The target is TreC from Twortvirinae, possibly a single domain of the protein.

Target sequence: MYKLKGEISMITEKQNNIINVLENEGLEVDGSQGYYIIQDSEGHSITMDFVEDYYAEILDNDLRATTVSLDQEHLLLTEVLDALDYDFEEVL

Starting nanobody, numbered sequentially along the chain: QVQLQESGGGLVQAGGSLRLSCAASGNIDRILIWGWYRQAPGKERELVASIFLSGRAIYADSVKGRFTISRDNAKNTVYLQMNSLKPEDTAVYYCAANTGSTGFRSLSDEDAYNYWGQGTQVTVSS

Backbone model:
């Protein structure tokens, strides 16, 4: 168990470490109970759900998704950053 | 390494129902995302429904409210319950499985899946 924003949370230490990794990269992570919205400084956002202690489901509103093991922190960060930047670079 | 086998296809009258199943066998760690696709004659293969490990499901607009995807993780099996079938649902239906390492992409993109079944024919007569 881990406490977040004054609530008792049922996330693991590994899941909490993932949130810290994302925040250390300057991303805003908002949510609880394994369900989060991740935003960058441009206002782009995606959702992240923790599943079965060892996975994260990362998705946006347009049916784009991936699922990543929490044991691969660098891959998870890469996939989150790619998802936040998806199609937005093509507009510029 | 992983083999997918569809079953449950066949001929049905319009308004009827069918239930498709797809079972995975072989050296399976974990199936993270299942998908059902279909391909009608002369058309491109299209996503029908996907289901995540969490049980979250998404559907093509053309099937919402009529089709239901579900999964049984203990059996490594995905199902597609198809109700209120229409002649335009006639197609070969394929199951697909994502076991990871496909990157962030549209679930309509066939590259979102590592393994594919051989397909099962569904024919809806009027």
């Amino acid at each position: 168990m881990y406490k977040l924003k004054g609530e008792i949370s049922m996330i693991t230490e590994k899941q909490n470490n993932i949130i810290n990794v994302l925040e250390n990269e300057g991303l805003e992570v908002d949510g609880s109970q394994g369900y989060y919205i991740i935003q960058d400084s441009e206002g782009h956002s995606i959702t992240m759900d923790f599943v079965e202690d060892y996975y994260a489901e990362i998705l946006d509103n347009d049916l784009r998704a991936t699922t990543v093991s929490l044991d691969q922190e660098h891959l998870l960060l890469t996939e989150v950053l790619d998802a936040l930047d998806y199609d937005f670079e093509e507009v510029l | 390494q992983v083999q997918l086998q569809e079953s449950g296809g066949g001929l049905v009258q319009a308004g009827g129902s069918l239930r498709l199943s797809c079972a995975a066998s072989g050296n399976i760690d974990r199936i993270l995302i299942w998908g059902w696709y279909r391909q009608a004659p002369g058309k491109e293969r299209e996503l029908v429904a996907s289901i995540f490990l969490s049980g979250r499901a998404i559907y093509a607009d053309s099937v919402k409210g009529r089709f239901t995807i579900s999964r049984d993780n203990a059996k490594n099996t995905v199902y597609l319950q198809m109700n209120s079938l229409k002649p335009e649902d006639t197609a070969v239906y394929y199951c697909a499985a994502n076991t990871g390492s496909t990157g962030f992409r549209s679930l309509s993109d066939e590259d979102a899946y590592n393994y594919w079944g051989q397909g099962t024919q569904v024919t809806v007569s009027s």

All structures and outcomes here were computed, and none has been tested at the bench.

The first mutant was L32A+F104M. The binder's L32, in CDR1, had rested against target Y55 and T67. Its F104, in CDR3, had touched target I58, L59, D60, R64, A65, T66, A83 and Y86, with a backbone hydrogen bond to E79. Under these swaps, predicted affinity went down, and the starting design remained the running best. The mutant could not be placed reliably on the target. Both swaps reduced hydrophobic bulk, but their effects could not be separated.

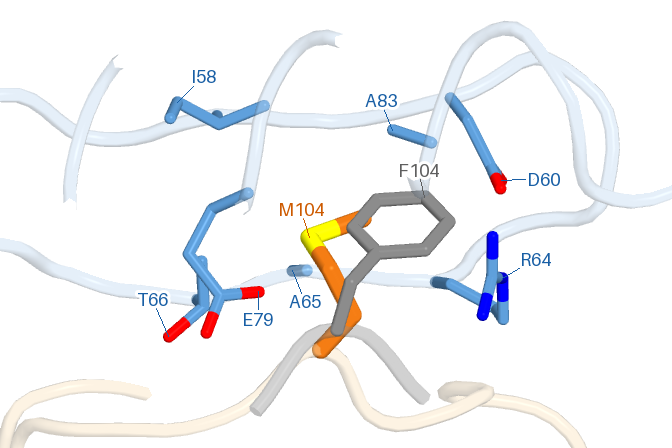
F104M near target R64, A65, T66 and A83, with the old side chain gray, the new one orange and target residues blue. Throughout, dashed lines are the polar contacts of just the one model drawn; some don't hold up in repeat predictions, and the text doesn't count them.

Next came S54R+I58L+S106V. In CDR2, S54 had sat against target V51 and hydrogen-bonded to E57 through both backbone and side chain, while binder I58 lay on target L63. S106, in CDR3, had only grazed target L63 and R64. The binder bearing these swaps was predicted to underperform the running best by a wide margin. No dependable binding mode emerged. Arginine may have been too large for a spot where serine made a short-range hydrogen bond.

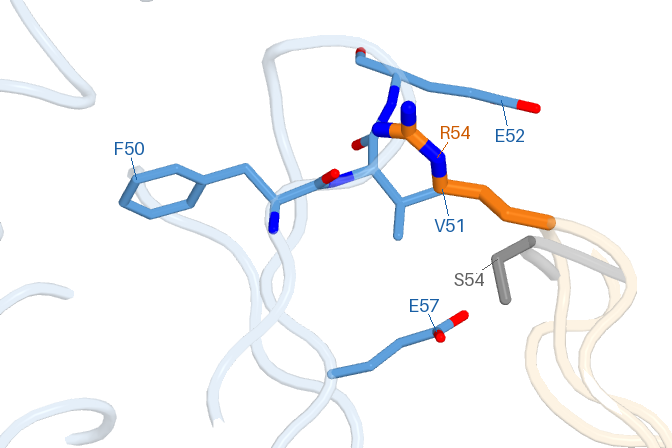
S54R overlaid on the earlier design's pose, near target V51, E52 and E57.

S54P+S106K changed the same two serines, one bonded to target E57 and the other at the fringe near target R64. The pair was likely a large setback, and its position on the target was uncertain. Proline has neither a hydroxyl nor a backbone NH, so it plausibly could not reproduce serine's bonding to E57.

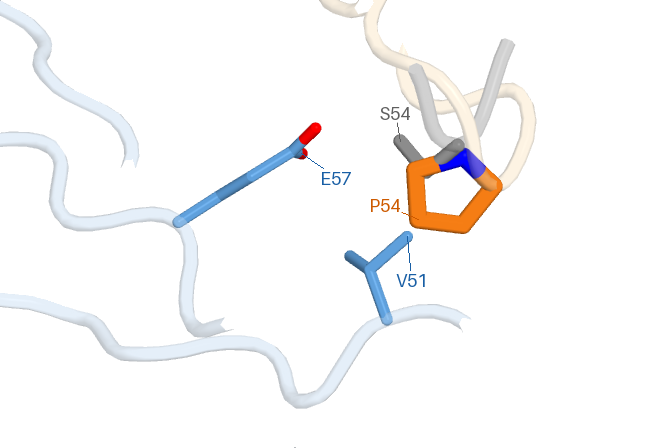
S54P beside target V51 and E57.

F52Y+S54D+R105N involved F52, a CDR2 residue lying over target E57, L59 and A65, along with S54 and with R105, whose backbone paired with that of target A65. Under this combination, modelled affinity fell steeply, and no clear complex formed. Aspartate would have put a negative charge near target E57 and D49, which could have been repulsive, though the other swaps may have contributed.

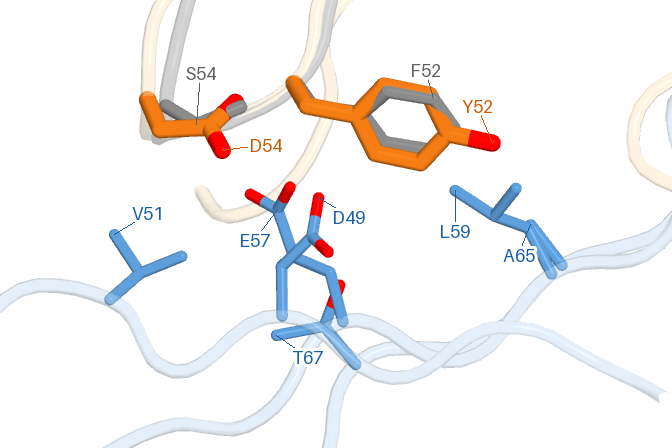
F52Y and S54D overlaid on the earlier design's pose, near target D49, V51, E57, L59 and A65.

L32N+L53V+F104N altered three hydrophobic contacts. L32 had touched target Y55 and T67, and F104 the broad patch around target A65 and A83. L53, in CDR2, had nestled against target V51, E52 and Y55, its backbone bonded to E57. This binder was predicted to fall far short of the running best. Its placement was unresolved, perhaps because two short polar side chains and a smaller aliphatic one left too little nonpolar surface to bury.

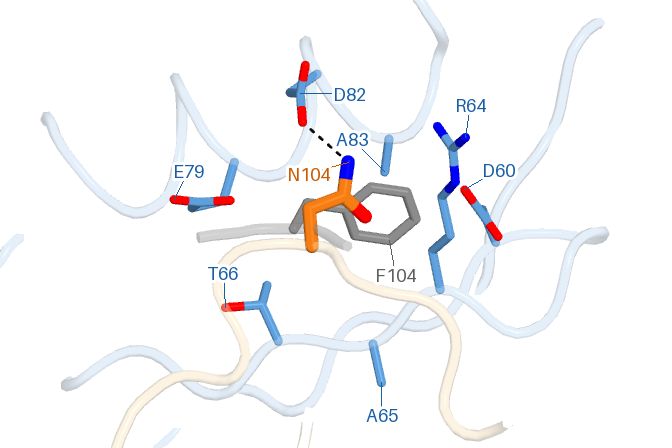
F104N near target D60, R64, A65, T66 and A83.

L53I+S54L changed the neighboring residues that both touched target V51 and bonded to E57. It was likely a major setback, with no trustworthy pose to inspect. Leucine removed the hydroxyl at position 54, as had every substitution there, and isoleucine's branch near the backbone may have fitted position 53 poorly.

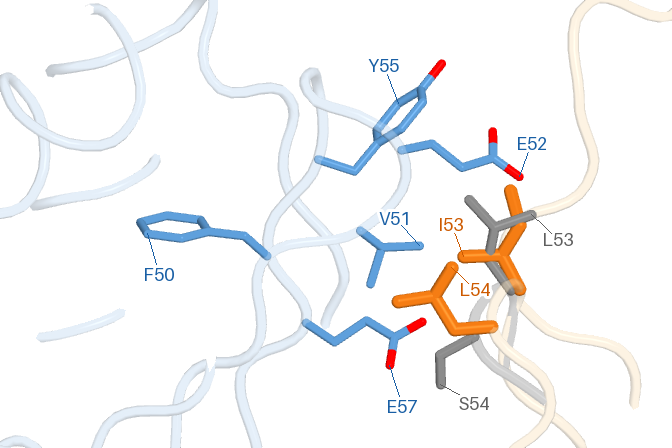
L53I and S54L overlaid on the earlier design's pose, near target V51, E52, Y55 and E57.

L53P+R105L replaced two residues that made backbone hydrogen bonds, L53 to target E57 and R105 to target A65. Under these swaps, predicted affinity dropped sharply, and the binder found no settled position. Proline restricts the backbone and may have distorted the stretch of CDR2 that met E57.

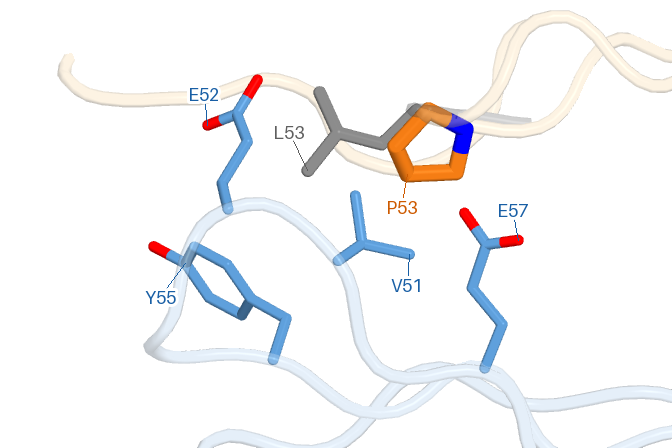
L53P overlaid on the earlier design's pose, near target V51, E52, Y55 and E57.

I33L+F104N paired a CDR1 residue that only brushed target T67 with the extensively packed F104. The binder bearing them was expected to do much worse than the running best, and its pose was again uncertain. Since I33 had contributed little contact, the likelier cause was a small polar asparagine in the patch lined by target I58, A65 and A83.

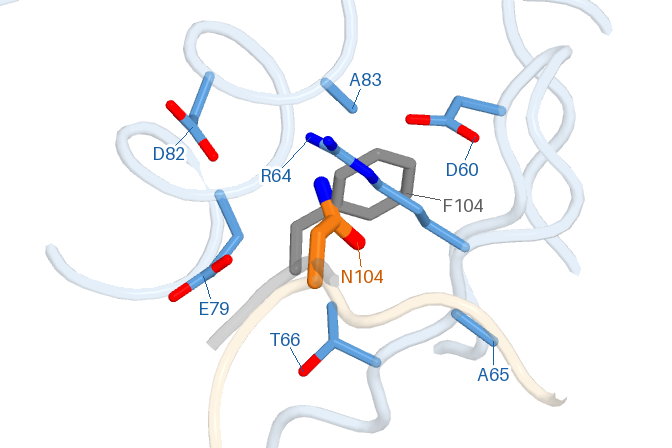
F104N near target R64, A65, T66, E79 and A83.

In F52L+F104M+S106R, the outgoing residues were F52 over target E57, L59 and A65, F104 in its broad patch, and S106, which scarcely reached target L63 and R64. The combination was likely an improvement, and it became the running best. R106 formed a salt bridge with target D62, and framework N73 gained a hydrogen bond to target E52. L52 kept target E57 and A65, while M104 kept most of the patch but let go of L59, Y86 and E79. The new charge pair may have outweighed the lost packing. F104M had also been in the unsuccessful first mutant, so its own value remained unclear.

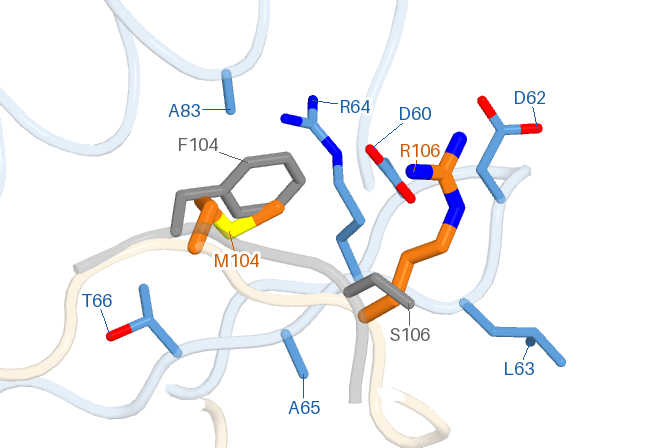
F104M and S106R near target D62, R64, A65, T66 and A83.

L53F+L107H was built on this new design. L53 had packed against target V51, E52 and Y55, and L107, in CDR3, had touched target A65 and paired its backbone with target L63. Under the two swaps, computed affinity went down heavily. No convincing pose was obtained, but rigid rings may have been hard to accommodate where leucines had fitted.

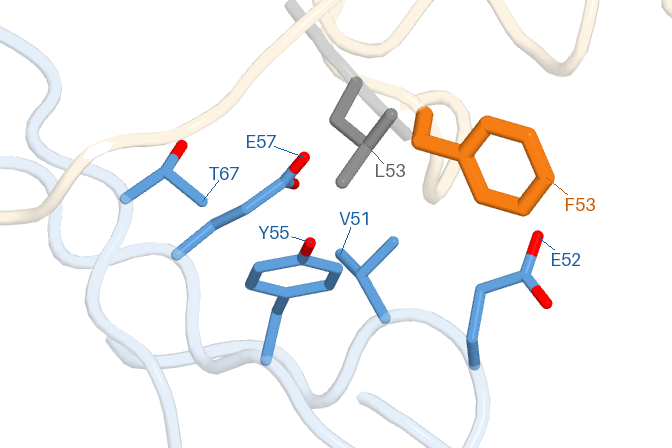
L53F near target V51, E52, Y55 and E57.

L53K+L107E put charges at those same positions, next to target V51 and A65 respectively. This binder was predicted to trail the running best badly and could not be docked with confidence. Both swaps brought charge onto partly nonpolar surface, and E107 may also have been repelled by nearby target D60 and D62.

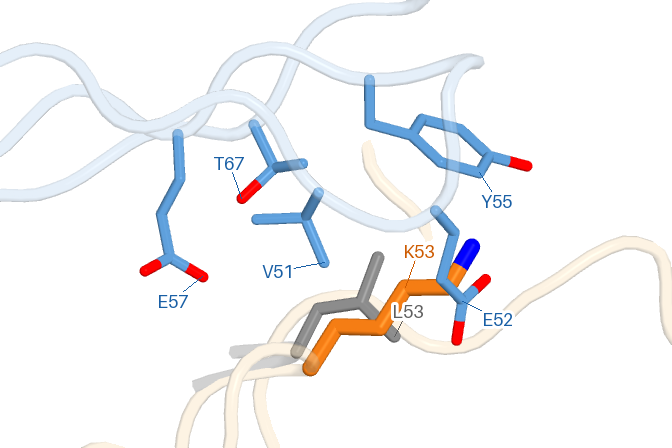
L53K overlaid on the earlier design's pose, near target V51, E52, Y55 and E57.

R30L+L32A changed CDR1. In the running best, R30 had formed a salt bridge with target E52 and leaned on Y55, while L32 touched target T67. The pair was likely an improvement and was carried forward. L30 retained the Y55 contact without the salt bridge, A32 still reached T67, and L52 picked up target L59. The salt bridge was evidently dispensable, and leucine may have been a better partner for the tyrosine ring. L32A had also appeared in the first mutant, so its effect may have depended on the accompanying swaps.

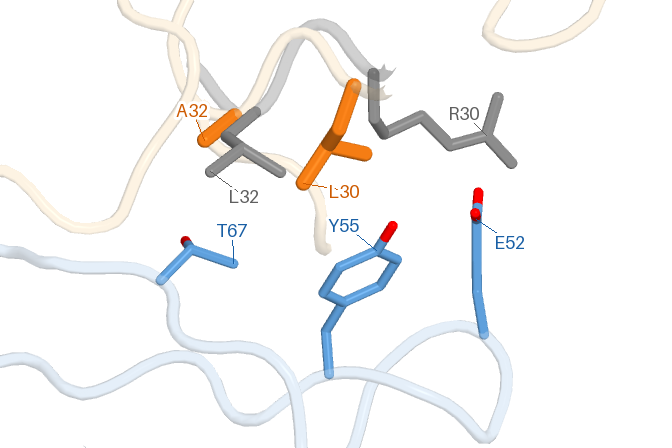
R30L and L32A near target E52, Y55 and T67.

L53E+M104F+R106M followed. L53 had been touching target V51 and Y55, and M104 the patch around target A65. R106 by then had a salt bridge and a hydrogen bond to target D62, a hydrogen bond to Y86 and packing against R64. Under these swaps, predicted affinity fell a long way. E53 lost Y55 and sat close to the like charge of target E52, and M106 kept only R64. F104 touched the same residues as methionine had, so repulsion at 53 and lost polar bonds at 106 were the more probable causes.

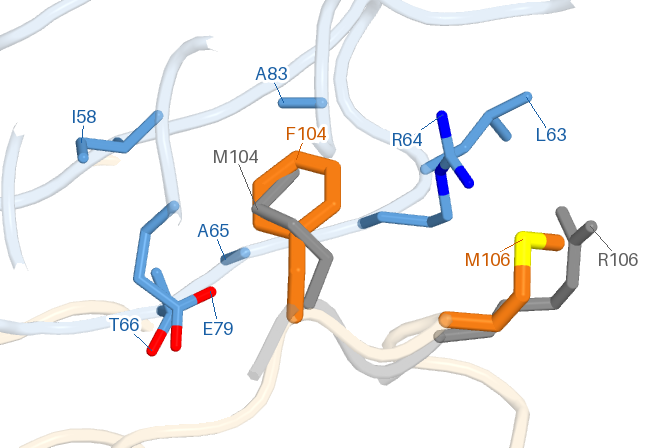
M104F and R106M near target I58, L63, R64, A65 and A83.

L30R+L53V+M104Y changed L30 on target Y55, L53 on target V51 and Y55, and M104 in its patch. The binder bearing them was predicted to underperform the running best greatly. R30 touched target Y54 and Y55 without regaining its salt bridge, V53 kept leucine's partners and added packing on E57, and A32 reached Y55. Y104 gained target Y86 and a backbone bond to E79 but lost I58, L59 and D60, and R106 lost its bond to the D62 backbone. Tyrosine may have sat less deeply and shifted CDR3, although the contacts did not clearly account for so large a drop.

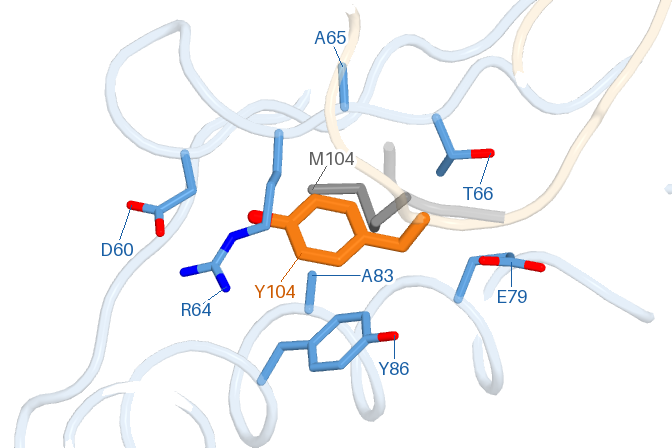
M104Y near target R64, A65, T66, E79, A83 and Y86.

L53K+S101T+R106V replaced L53 on target V51 and Y55, S101 with its hydrogen bond to the target T67 backbone, and R106 with its bonds to target D62 and Y86. It was likely a setback. K53 made a salt bridge with target E52 but left V51 and Y55. T101 hardly reached T67, and V106 kept only R64. Elsewhere, A32 lost T67 and L107 gained packing on target L63. One new charge pair apparently did not make up for the lost packing and polar bonds.

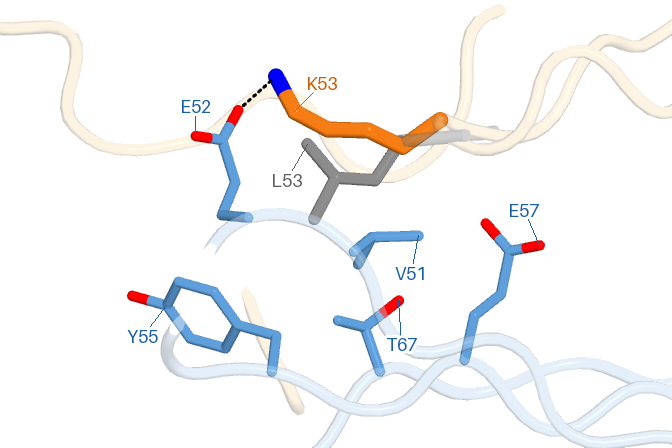
L53K near target V51, E52, Y55 and E57.

I33F+W34M changed two CDR1 residues that had no consistent contact with the target. Under these swaps, predicted affinity went up, and the mutant became the running best. Neither new residue touched the target steadily. Binder R56 gained a salt bridge with target E57, while A32 lost target T67 and L53 lost target Y55. These changes did not fully explain the gain, which may have come indirectly from repacking within the nanobody.

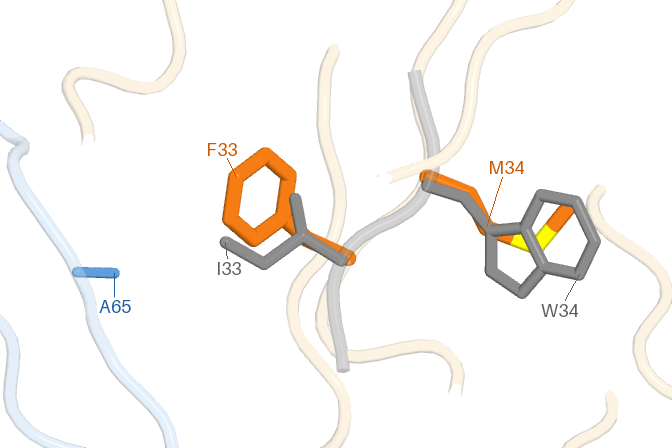
I33F and W34M, with target A65.

That mutant was the best overall, carrying R30L+L32A+I33F+W34M+F52L+F104M+S106R. It was predicted to be far better than the start, with moderate confidence in the modelled interface.

Final sequence: QVQLQESGGGLVQAGGSLRLSCAASGNIDLIAFMGWYRQAPGKERELVASILLSGRAIYADSVKGRFTISRDNAKNTVYLQMNSLKPEDTAVYYCAANTGSTGMRRLSDEDAYNYWGQGTQVTVSS

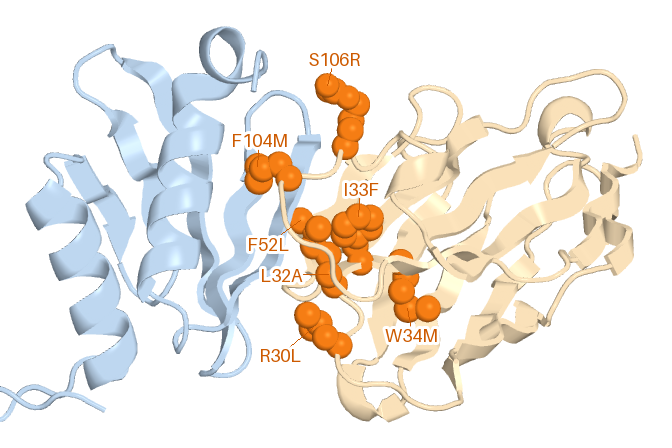
The final complex, with the target pale blue, the binder pale orange and side chains that differ from the start as orange spheres.

The predictions favored a binder that gripped the target's strands with both CDR2 and CDR3. In CDR2, that meant leucine at 53 against target V51 and serine at 54 bonded to target E57, supported by L52 on target L59 and A65 and by R56 pairing with E57. In CDR3, it meant backbone bonds from positions 105 and 107 to target A65 and L63, and a sizeable hydrophobic residue at 104, methionine in the best design, against target I58, A65 and A83. Arginine at 106 suited the region around target D62, R64 and Y86, though only the R64 and Y86 contacts persisted in the final model. In CDR1, leucine at 30 suited target Y55.

The predictions disfavored every mutant that replaced L53 or S54, as well as those with asparagine or tyrosine at 104, histidine or glutamate at 107, or an acidic side chain near target E52 or E57. Because swaps always came in groups, these preferences were inferred from patterns across mutants, and none was established for a single swap alone.